The target is a MobA-like NTP transferase domain-containing protein from Salinisphaera.

Target sequence: MTSTAASDRNWVAVVLAGDRGPNDPVARAAGARCKAMVDVAGRPLLGRVLDTLAVCDEITECRVVGPGADIVAANPALGALIEAAGARWIEPGASPVASALAALDTVEPGRPVLITTADHALLTPRMVATMCRSGAGLDLGVGLIDYARVHSAYPDSRRTTTRLGARAFCGCNLFALYRPAGRTLVERWRRVENERKHPARIVAGMLGWTALARYALRALPLEAAFAGLSKRHDLRAGPVLLDEPNAAIDVDSVADLRQVEAILRDGR

Starting nanobody, numbered sequentially: QLQLVESGGGLVQAGGSLRLSCTASGSTWRMGWFRQGPGKEREFVAVIHVGTGVTYYVDSVKGRFTISRDNAKNTLYLQMNSLKSEDTAVYYCAATPLDNERKKYWGKGTRVTVSS

The predicted pose of the binder on its target:
């Protein structure tokens, strides 16, 4: 029997579910007690992500990092949702990077880890398979999609993009740690974790001033950016290009929620 | 240690139907079907998550195959309709037990042959 891929071993999925409870704008608009419990076409937001991960052959364990203990205690249905999925709840850190590191501390060394977010309502098993199986030779893979694909499918949707040379890319909230060295880049992401809407600051913080100059001149294509990242941090980081436009979609606003519900109603 | 026993394979004409069964010796977290055609690698067919009932299928069988489970009998089924010659394969049951290790176990397989 042949393995389906070198990277399809016992992956641990980490779902970042940091949440401010009912004060979250999406939760408030939906009348939910926290963002993770916002109903999306008949299923809680977190539940959709966990449902997808539960049927991915690559994934054998799930960690849900957040919401905080007080929010879980006040929302018994949330605890029940996590339990039904067979997932392990983890106390969140003060930031997304801190939360990711807290989850990584619970994972046996050498096991590959897929990191995603609780608001990735349109996550598919194919996206997960691509992330797990496409990173041969990498320590860390960053899920990205060409903005042209997203724009073609959703011309009216506004998405944060990072222009790398002649092409623009959207983040997919999917990160694959194939080997232990990939944790180092997660740790270093703290430098820029509050700058996710400022691509130039991310480039400067992660890649340095020479890369920033190239970025500003549209002379830093995708391949060069990751080669520079790899060299600067002494590890192998690479993009994993997804081809499903829905990979770029998460629920961060009321408009996003409406878009996701329309997509699910359409059967796409 | 989880044991998986498949049955229901056989010879069937194209367009026909078969129902595969797989009985597990203990509680399971996830159960599924894989298949290996002549000269091919083993490929995913369908899966069901036991706790939530969520299912997923490979595109080539969507609408033709239905995975289901009888909780009382701890038995997994695969209803295969509108069978095609390319569905010819040895079908394997796979399951992850409901324990802390979640180790995947495999059945010995059941042969399905679809004749033209």
């Amino acid at each position: 029997m042949t393995s389906t891929a070198a990277s399809d071993r016992n992956w641990v999925a980490v779902v970042l579910a940091g949440d401010r409870g009912p004060n979250d704008p999406v939760a408030r608009a939906a009348g939910a007690r926290c963002k993770a419990m916002v109903d999306v076409a008949g299923r809680p937001l977190l539940g959709r992500v966990l449902d997808t991960l539960a049927v991915c052959d690559e994934i054998t364990e799930c960690r849900v990092v957040g919401p905080g203990a007080d929010i879980v205690a006040a929302n018994p249905a949330l605890g029940a949702l996590i339990e039904a999925a067979g997932a392990r709840w983890i106390e969140p850190g003060a930031s997304p990077v801190a939360s990711a590191l807290a989850a990584l501390d619970t994972v046996e060394p050498g096991r590959p880890v897929l990191i995603t977010t609780a608001d990735h309502a349109l996550l598919t098993p194919r996206m997960v398979a691509t992330m797990c199986r496409s990173g041969a030779g990498l320590d860390l893979g960053v899920g990205l999609i060409d903005y042209a694909r997203v724009h073609s499918a959703y011309p009216d949707s506004r998405r944060t993009t990072t222009r790398l040379g002649a092409r623009a890319f959207c983040g997919c909230n999917l990160f694959a740690l194939y080997r232990p060295a990939g944790r180092t880049l997660v740790e270093r992401w703290r430098r820029v974790e509050n700058e996710r809407k400022h691509p130039a600051r991310i480039v400067a913080g992660m890649l340095g001033w020479t890369a920033l100059a190239r970025y500003a001149l549209r002379a830093l294509p995708l391949e060069a950016a990751f080669a520079g990242l790899s060299k600067r941090h002494d590890l192998r980081a690479g993009p994993v290009l997804l081809d499903e436009p829905n990979a770029a979609i998460d629920v961060d606003s009321v408009a996003d929620l409406r878009q996701v519900e329309a997509i699910l109603r359409d059967g796409r | 240690q989880l044991q998986l026993v498949e049955s229901g394979g056989g010879l069937v004409q194209a367009g026909g139907s078969l129902r595969l069964s797989c009985t597990a010796s203990g509680s399971t977290w996830r159960m599924g079907w894989f298949r290996q055609g002549p000269g091919k690698e083993r490929e995913f067919v369908a899966v069901i998550h036991v706790g939530t009932g969520v299912t997923y299928y490979v595109d080539s069988v969507k609408g033709r195959f239905t995975i289901s489970r009888d909780n009382a009998k701890n038995t997994l089924y695969l209803q295969m309709n509108s069978l095609k010659s390319e569905d010819t394969a040895v079908y394997y049951c796979a399951a992850t037990p409901l324990d802390n290790e979640r180790k995947k176990y495999w059945g010995k397989g059941t042969r399905v042959t679809v004749s033209s």

All structures and effects on binding here are computed predictions, not measurements.

## Step 1

Problem. In the binder's CDR2 region, Val54 touches target Asp51 and Val55, while Tyr56 rests on target Val55 and Pro125. With V54Y/Y56F, which way would predicted binding move?

Solution. Sharply downward, with no reliable pose. One side chain grows and the other loses a hydroxyl, but their effects cannot be separated.

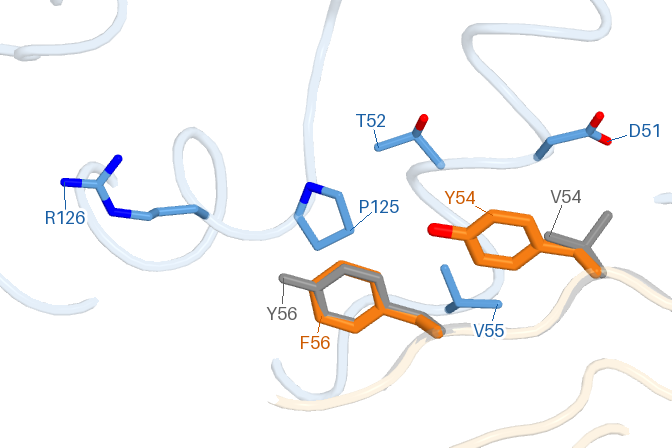
V54Y/Y56F on the earlier pose, with old side chains gray, new ones orange and target residues, including Asp51, Val55 and Pro125, blue. Throughout, dashed lines are the polar contacts of just the one model drawn; only those that persist from model to model count as bonds in the text.

## Step 2

Problem. V54W changes only the valine lying against target Asp51 and Val55. Does it favour binding or disfavour it?

Solution. The prediction strongly disfavours it, and the binder's placement becomes uncertain. Both aromatic replacements appear in poor variants, suggesting limited room here.

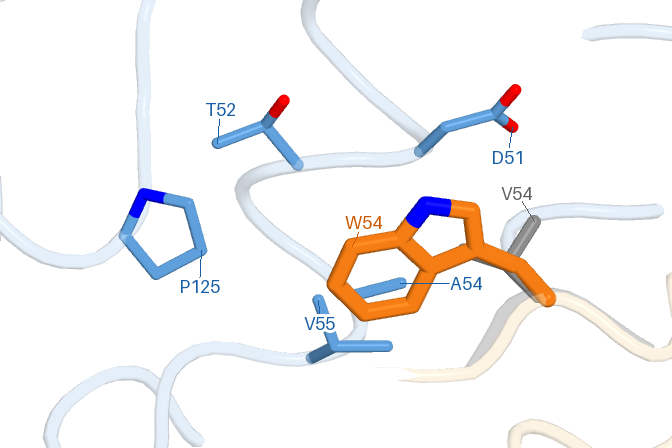
V54W on the earlier pose, near target Asp51 and Val55.

## Step 3

Problem. Binder Thr55 only grazes target Val55, whereas Tyr56 leans on that residue and target Pro125. True or false: T55V/Y56V strengthens binding.

Solution. False; predicted binding is far weaker, without a dependable pose. Valine at 56 may be too short to reach this nonpolar patch, though T55V could also contribute.

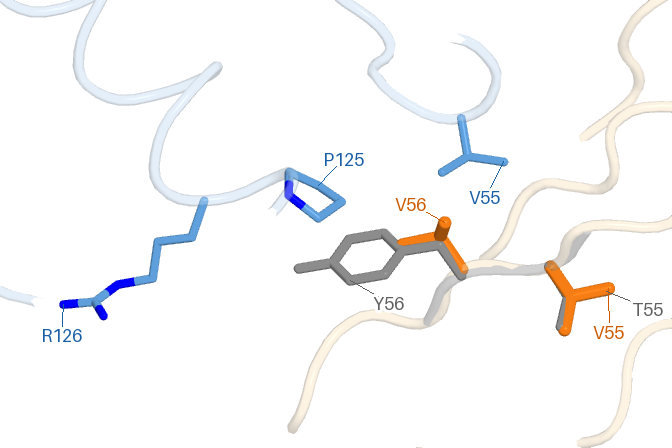
T55V/Y56V on the earlier pose, near target Val55 and Pro125.

## Step 4

Problem. Trp29, in the binder's CDR1, contacts target Thr60 and hydrogen-bonds to the backbone of target Ala85. Does W29L strengthen binding?

Solution. No, modelled binding gets much weaker, and new contacts cannot be assigned. Leucine lacks the indole's broad face and hydrogen-bond donor, either of which may matter.

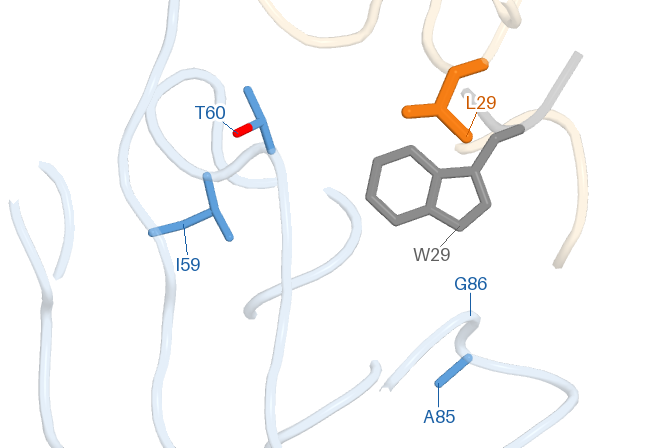
W29L beside target Thr60 and Ala85.

## Step 5

Problem. Arg102, in the binder's CDR3, hydrogen-bonds to the backbone of target Gly86. Where would R102S take binding?

Solution. Far downward, by prediction, leaving no settled pose. Serine is probably too short to reach the target from here.

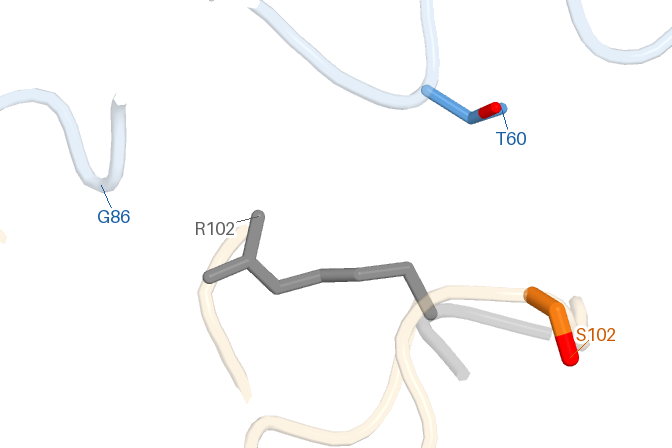
R102S on the earlier pose, near target Thr60 and Gly86.

## Step 6

Problem. Binder Val47 sits against target Val55, and Arg102 reaches target Gly86. Does V47L/R102F favour binding or disfavour it?

Solution. It heavily disfavours computed binding, and no trustworthy pose emerges. Leucine may crowd its site, and phenylalanine cannot make arginine's hydrogen bond, but neither mutation is tested alone.

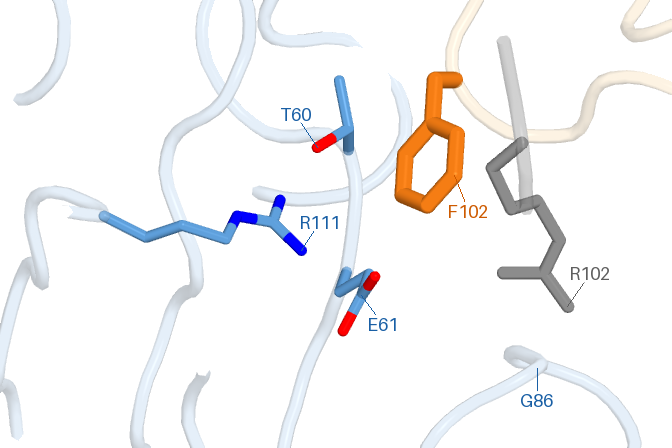
R102F beside target Thr60, Glu61, Gly86 and Arg111.

## Step 7

Problem. Lys104, in the binder's CDR3, forms a salt bridge with target Asp57. True or false: K104R strengthens binding.

Solution. True, predicted binding improves, and this becomes the best design so far. Arg104 keeps the bridge and lies against target Arg9 despite their like charges. The pose shifts: binder Thr96 hydrogen-bonds to Arg9, binder Glu101 meets target Thr60, and binder Arg30 brings another positive charge near Arg9. Arginine's flat guanidinium group may help by combining charge pairing with packing.

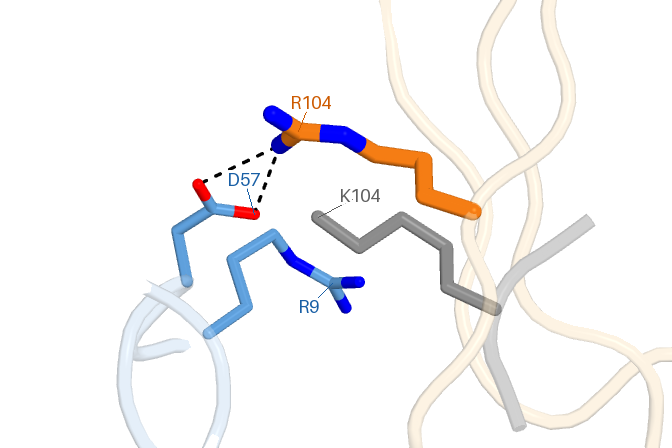
K104R beside target Arg9 and Asp57.

## Step 8

Problem. With K104R in place, binder Arg30 in CDR1 hydrogen-bonds to the target backbone at Ala54, Cys56 and Ile59, close to target Arg9. Does R30Q strengthen binding?

Solution. No, expected binding falls steeply and the pose is unresolved. Glutamine probably lacks the reach and donors to engage these carbonyls at a helix end, outweighing any relief from charge repulsion.

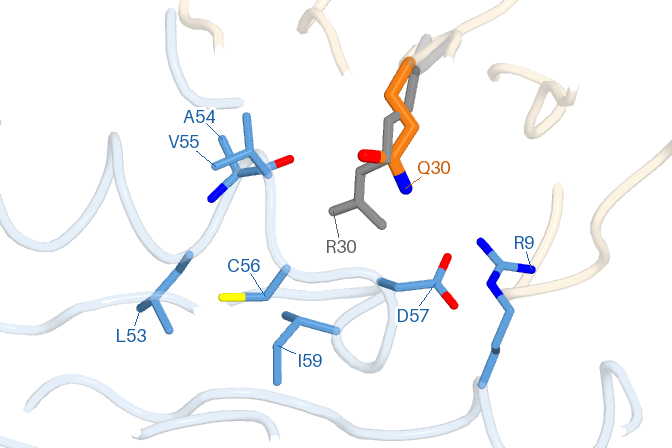
R30Q on the earlier pose, near target Ala54, Cys56 and Ile59.

## Step 9

Problem. Suppose the best design so far acquires R30W/Y56F, replacing that backbone-binding arginine and the tyrosine on target Val55 and Pro125. Which way would binding move?

Solution. Steeply downward in the model, with no credible placement. Losing Arg30's hydrogen bonds could suffice, as step 8 suggests, so the effect of Y56F remains unknown.

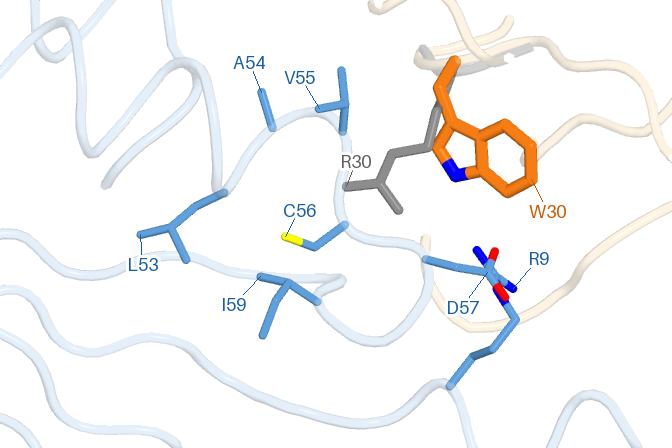
R30W on the earlier pose, near target Ala54, Cys56 and Ile59.

## Step 10

Problem. Binder Arg104 pairs with target Asp57 and touches target Arg9. Does R104N favour binding or disfavour it?

Solution. It greatly disfavours predicted binding, leaving the contacts uncertain. Short, neutral asparagine cannot form the salt bridge, which likely explains the loss.

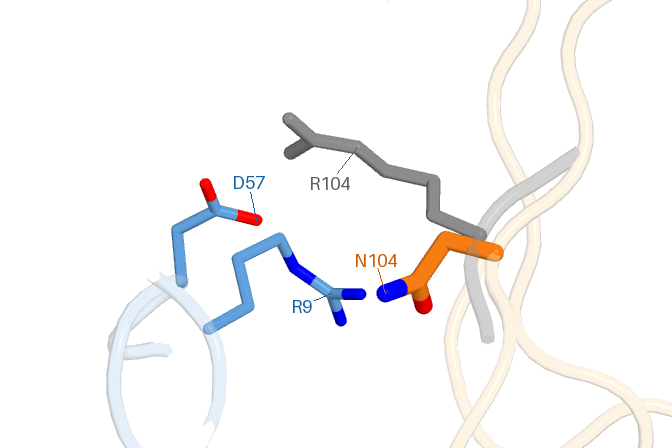
R104N on the earlier pose, near target Arg9 and Asp57.

## Step 11

Problem. True or false: R104G, at the same contact with target Asp57 and Arg9, strengthens binding.

Solution. False; computed binding is much weaker, with no clear pose. Glycine offers neither charge nor side-chain packing, and may also loosen the loop.

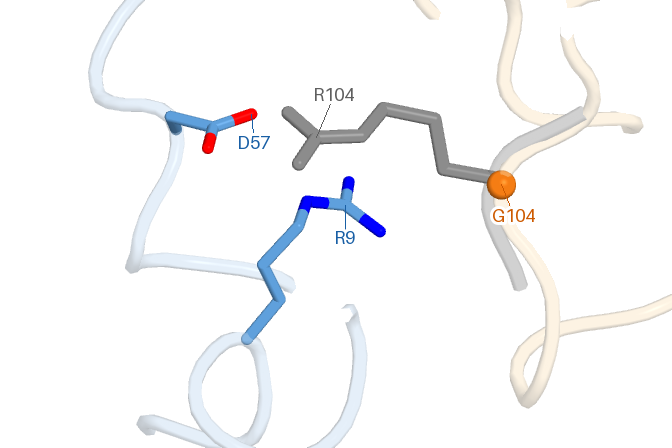
R104G on the earlier pose, near target Arg9 and Asp57.

## Step 12

Problem. In the best design so far, binder Trp29 rests on target Thr60. Does W29E strengthen binding?

Solution. No, predicted binding drops sharply and the binder cannot be placed reliably. Since leucine also fares badly, the large ring itself seems important.

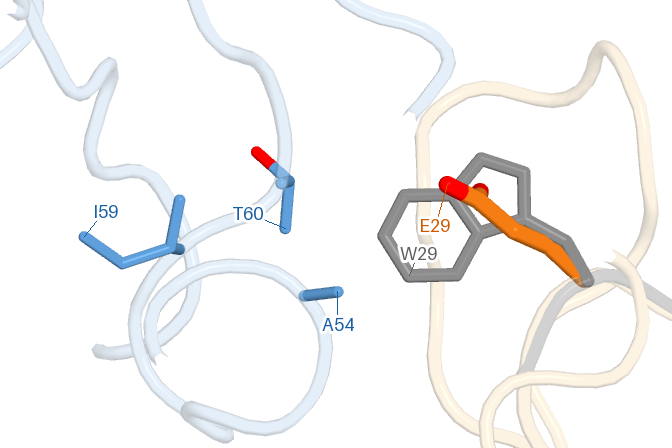
W29E on the earlier pose, near target Ala54, Ile59 and Thr60.

## Step 13

Problem. Binder Arg102 now forms salt bridges with target Glu61 and Glu108 and touches target Arg111, while Arg104 pairs with target Asp57. Where would R102D/R104Y move binding?

Solution. Far downward, the model predicts, without a convincing pose. Aspartate may repel the glutamates, and tyrosine gives up the Asp57 bridge. Either could be responsible.

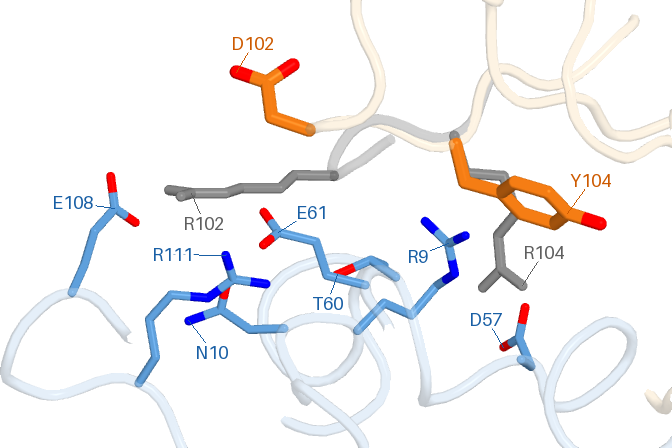
R102D/R104Y on the earlier pose, near target Asp57, Glu61, Glu108 and Arg111.

## Step 14

Problem. Asp99, in the binder's CDR3, has no consistent contact with the target. Does D99G favour binding or disfavour it?

Solution. It favours predicted binding and is carried forward with K104R. Gly99 makes no lasting contact either, and binder Glu101 leaves target Thr60. The contacts do not explain the gain, though glycine may let the loop bend more comfortably.

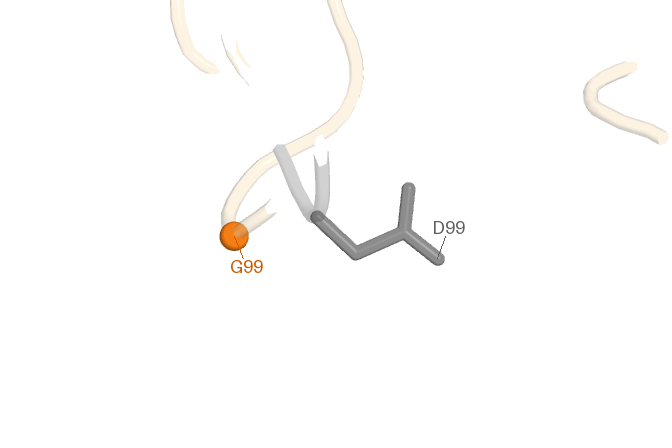
D99G, with no target residue close enough to draw.

## Step 15

Problem. Binder Tyr56 covers target Val55 and Pro125. Binder Arg102 pairs with target Glu108, makes a backbone hydrogen bond to target Arg9 and lies against the like-charged target Arg111. True or false: Y56L/R102H strengthens binding.

Solution. True, modelled binding improves greatly, and both mutations are kept. Leu56 holds the same nonpolar patch. His102 fits against target Thr60, Glu61 and Arg111, with a backbone hydrogen bond to Thr60. Binder Trp29 gains contact with target Ala54, Ile59 and Cys62. Target Arg9 loses its hydrogen bond to binder Thr96 but is no longer near the charges of Arg30 and Arg104. Closer packing and less repulsion are plausible reasons, although neither mutation can be credited alone.

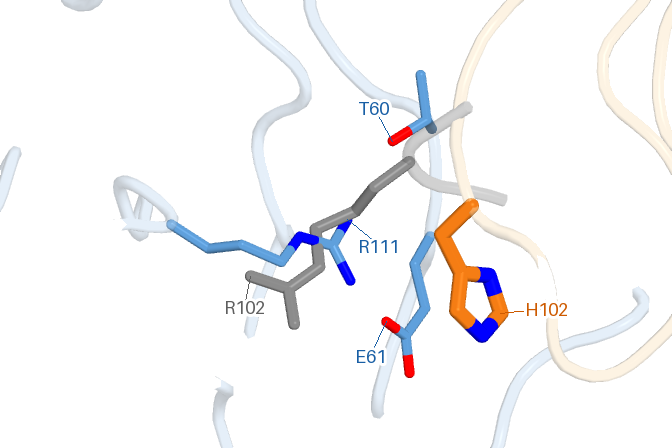
R102H near target Thr60, Glu61 and Arg111, with the old binder laid onto the new pose.

## Step 16

Problem. Thr52, in the binder's CDR2, touches Ala84 on a target helix. Does T52V strengthen binding?

Solution. No, predicted binding is far weaker and the pose becomes doubtful. Valine is similar in size, so threonine's hydroxyl may support the loop or face water. The Ala84 contact alone does not explain the result.

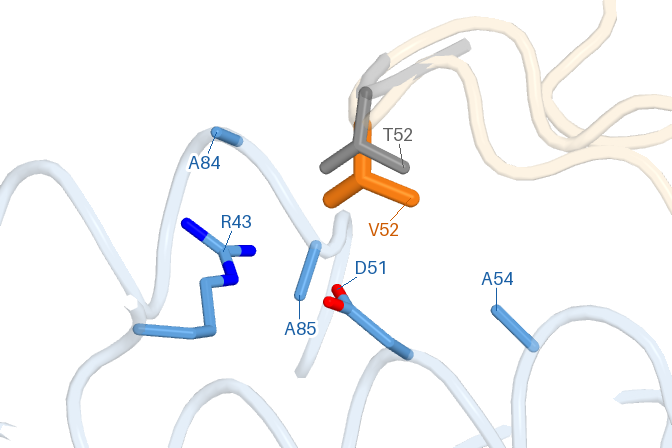
T52V on the earlier pose, near target Arg43, Ala84 and Ala85.

## What the target wants

The best design overall carries Y56L/D99G/R102H/K104R and is predicted to bind far better than the start, in a confidently modelled pose.

Final sequence: QLQLVESGGGLVQAGGSLRLSCTASGSTWRMGWFRQGPGKEREFVAVIHVGTGVTLYVDSVKGRFTISRDNAKNTLYLQMNSLKSEDTAVYYCAATPLGNEHKRYWGKGTRVTVSS

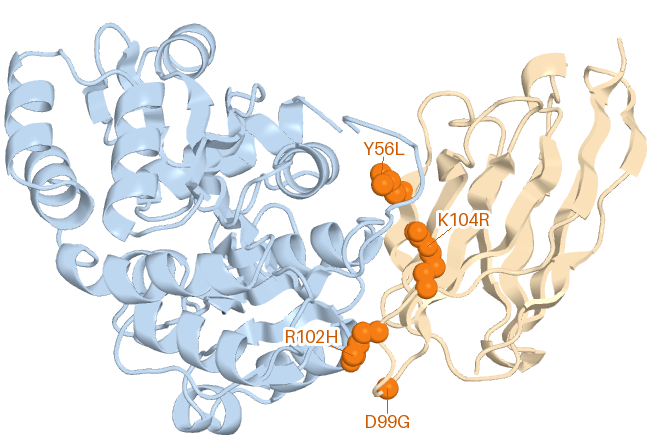
The final complex, with the target pale blue, the binder pale orange and side chains that differ from the start as orange spheres.

The predictions favour a binder built around the target stretch from Ala54 to Cys62. Binder position 30 suits arginine, which hydrogen-bonds to the backbone there, and position 104 suits another arginine, paired with target Asp57. Position 29 needs tryptophan's broad ring, which covers target Ala54, Ile59, Thr60 and Cys62 and hydrogen-bonds to the Ala85 backbone.

Medium-sized nonpolar binder residues, Val47, Val54 and Leu56, surround target Val55, while binder His49 and Thr52 meet target Ala85 and Ala84, respectively. In CDR3, glycine is favoured at 99 and histidine at 102, the latter tested only alongside Leu56. Binder Phe34, Arg42, Glu43, Phe44 and Trp106 also contact the target's N-terminal tail, though no step tests them.

The predictions argue against aromatic bulk at 54, valine at 52, serine at 102, short neutral residues at 104, and giving up Trp29 or Arg30.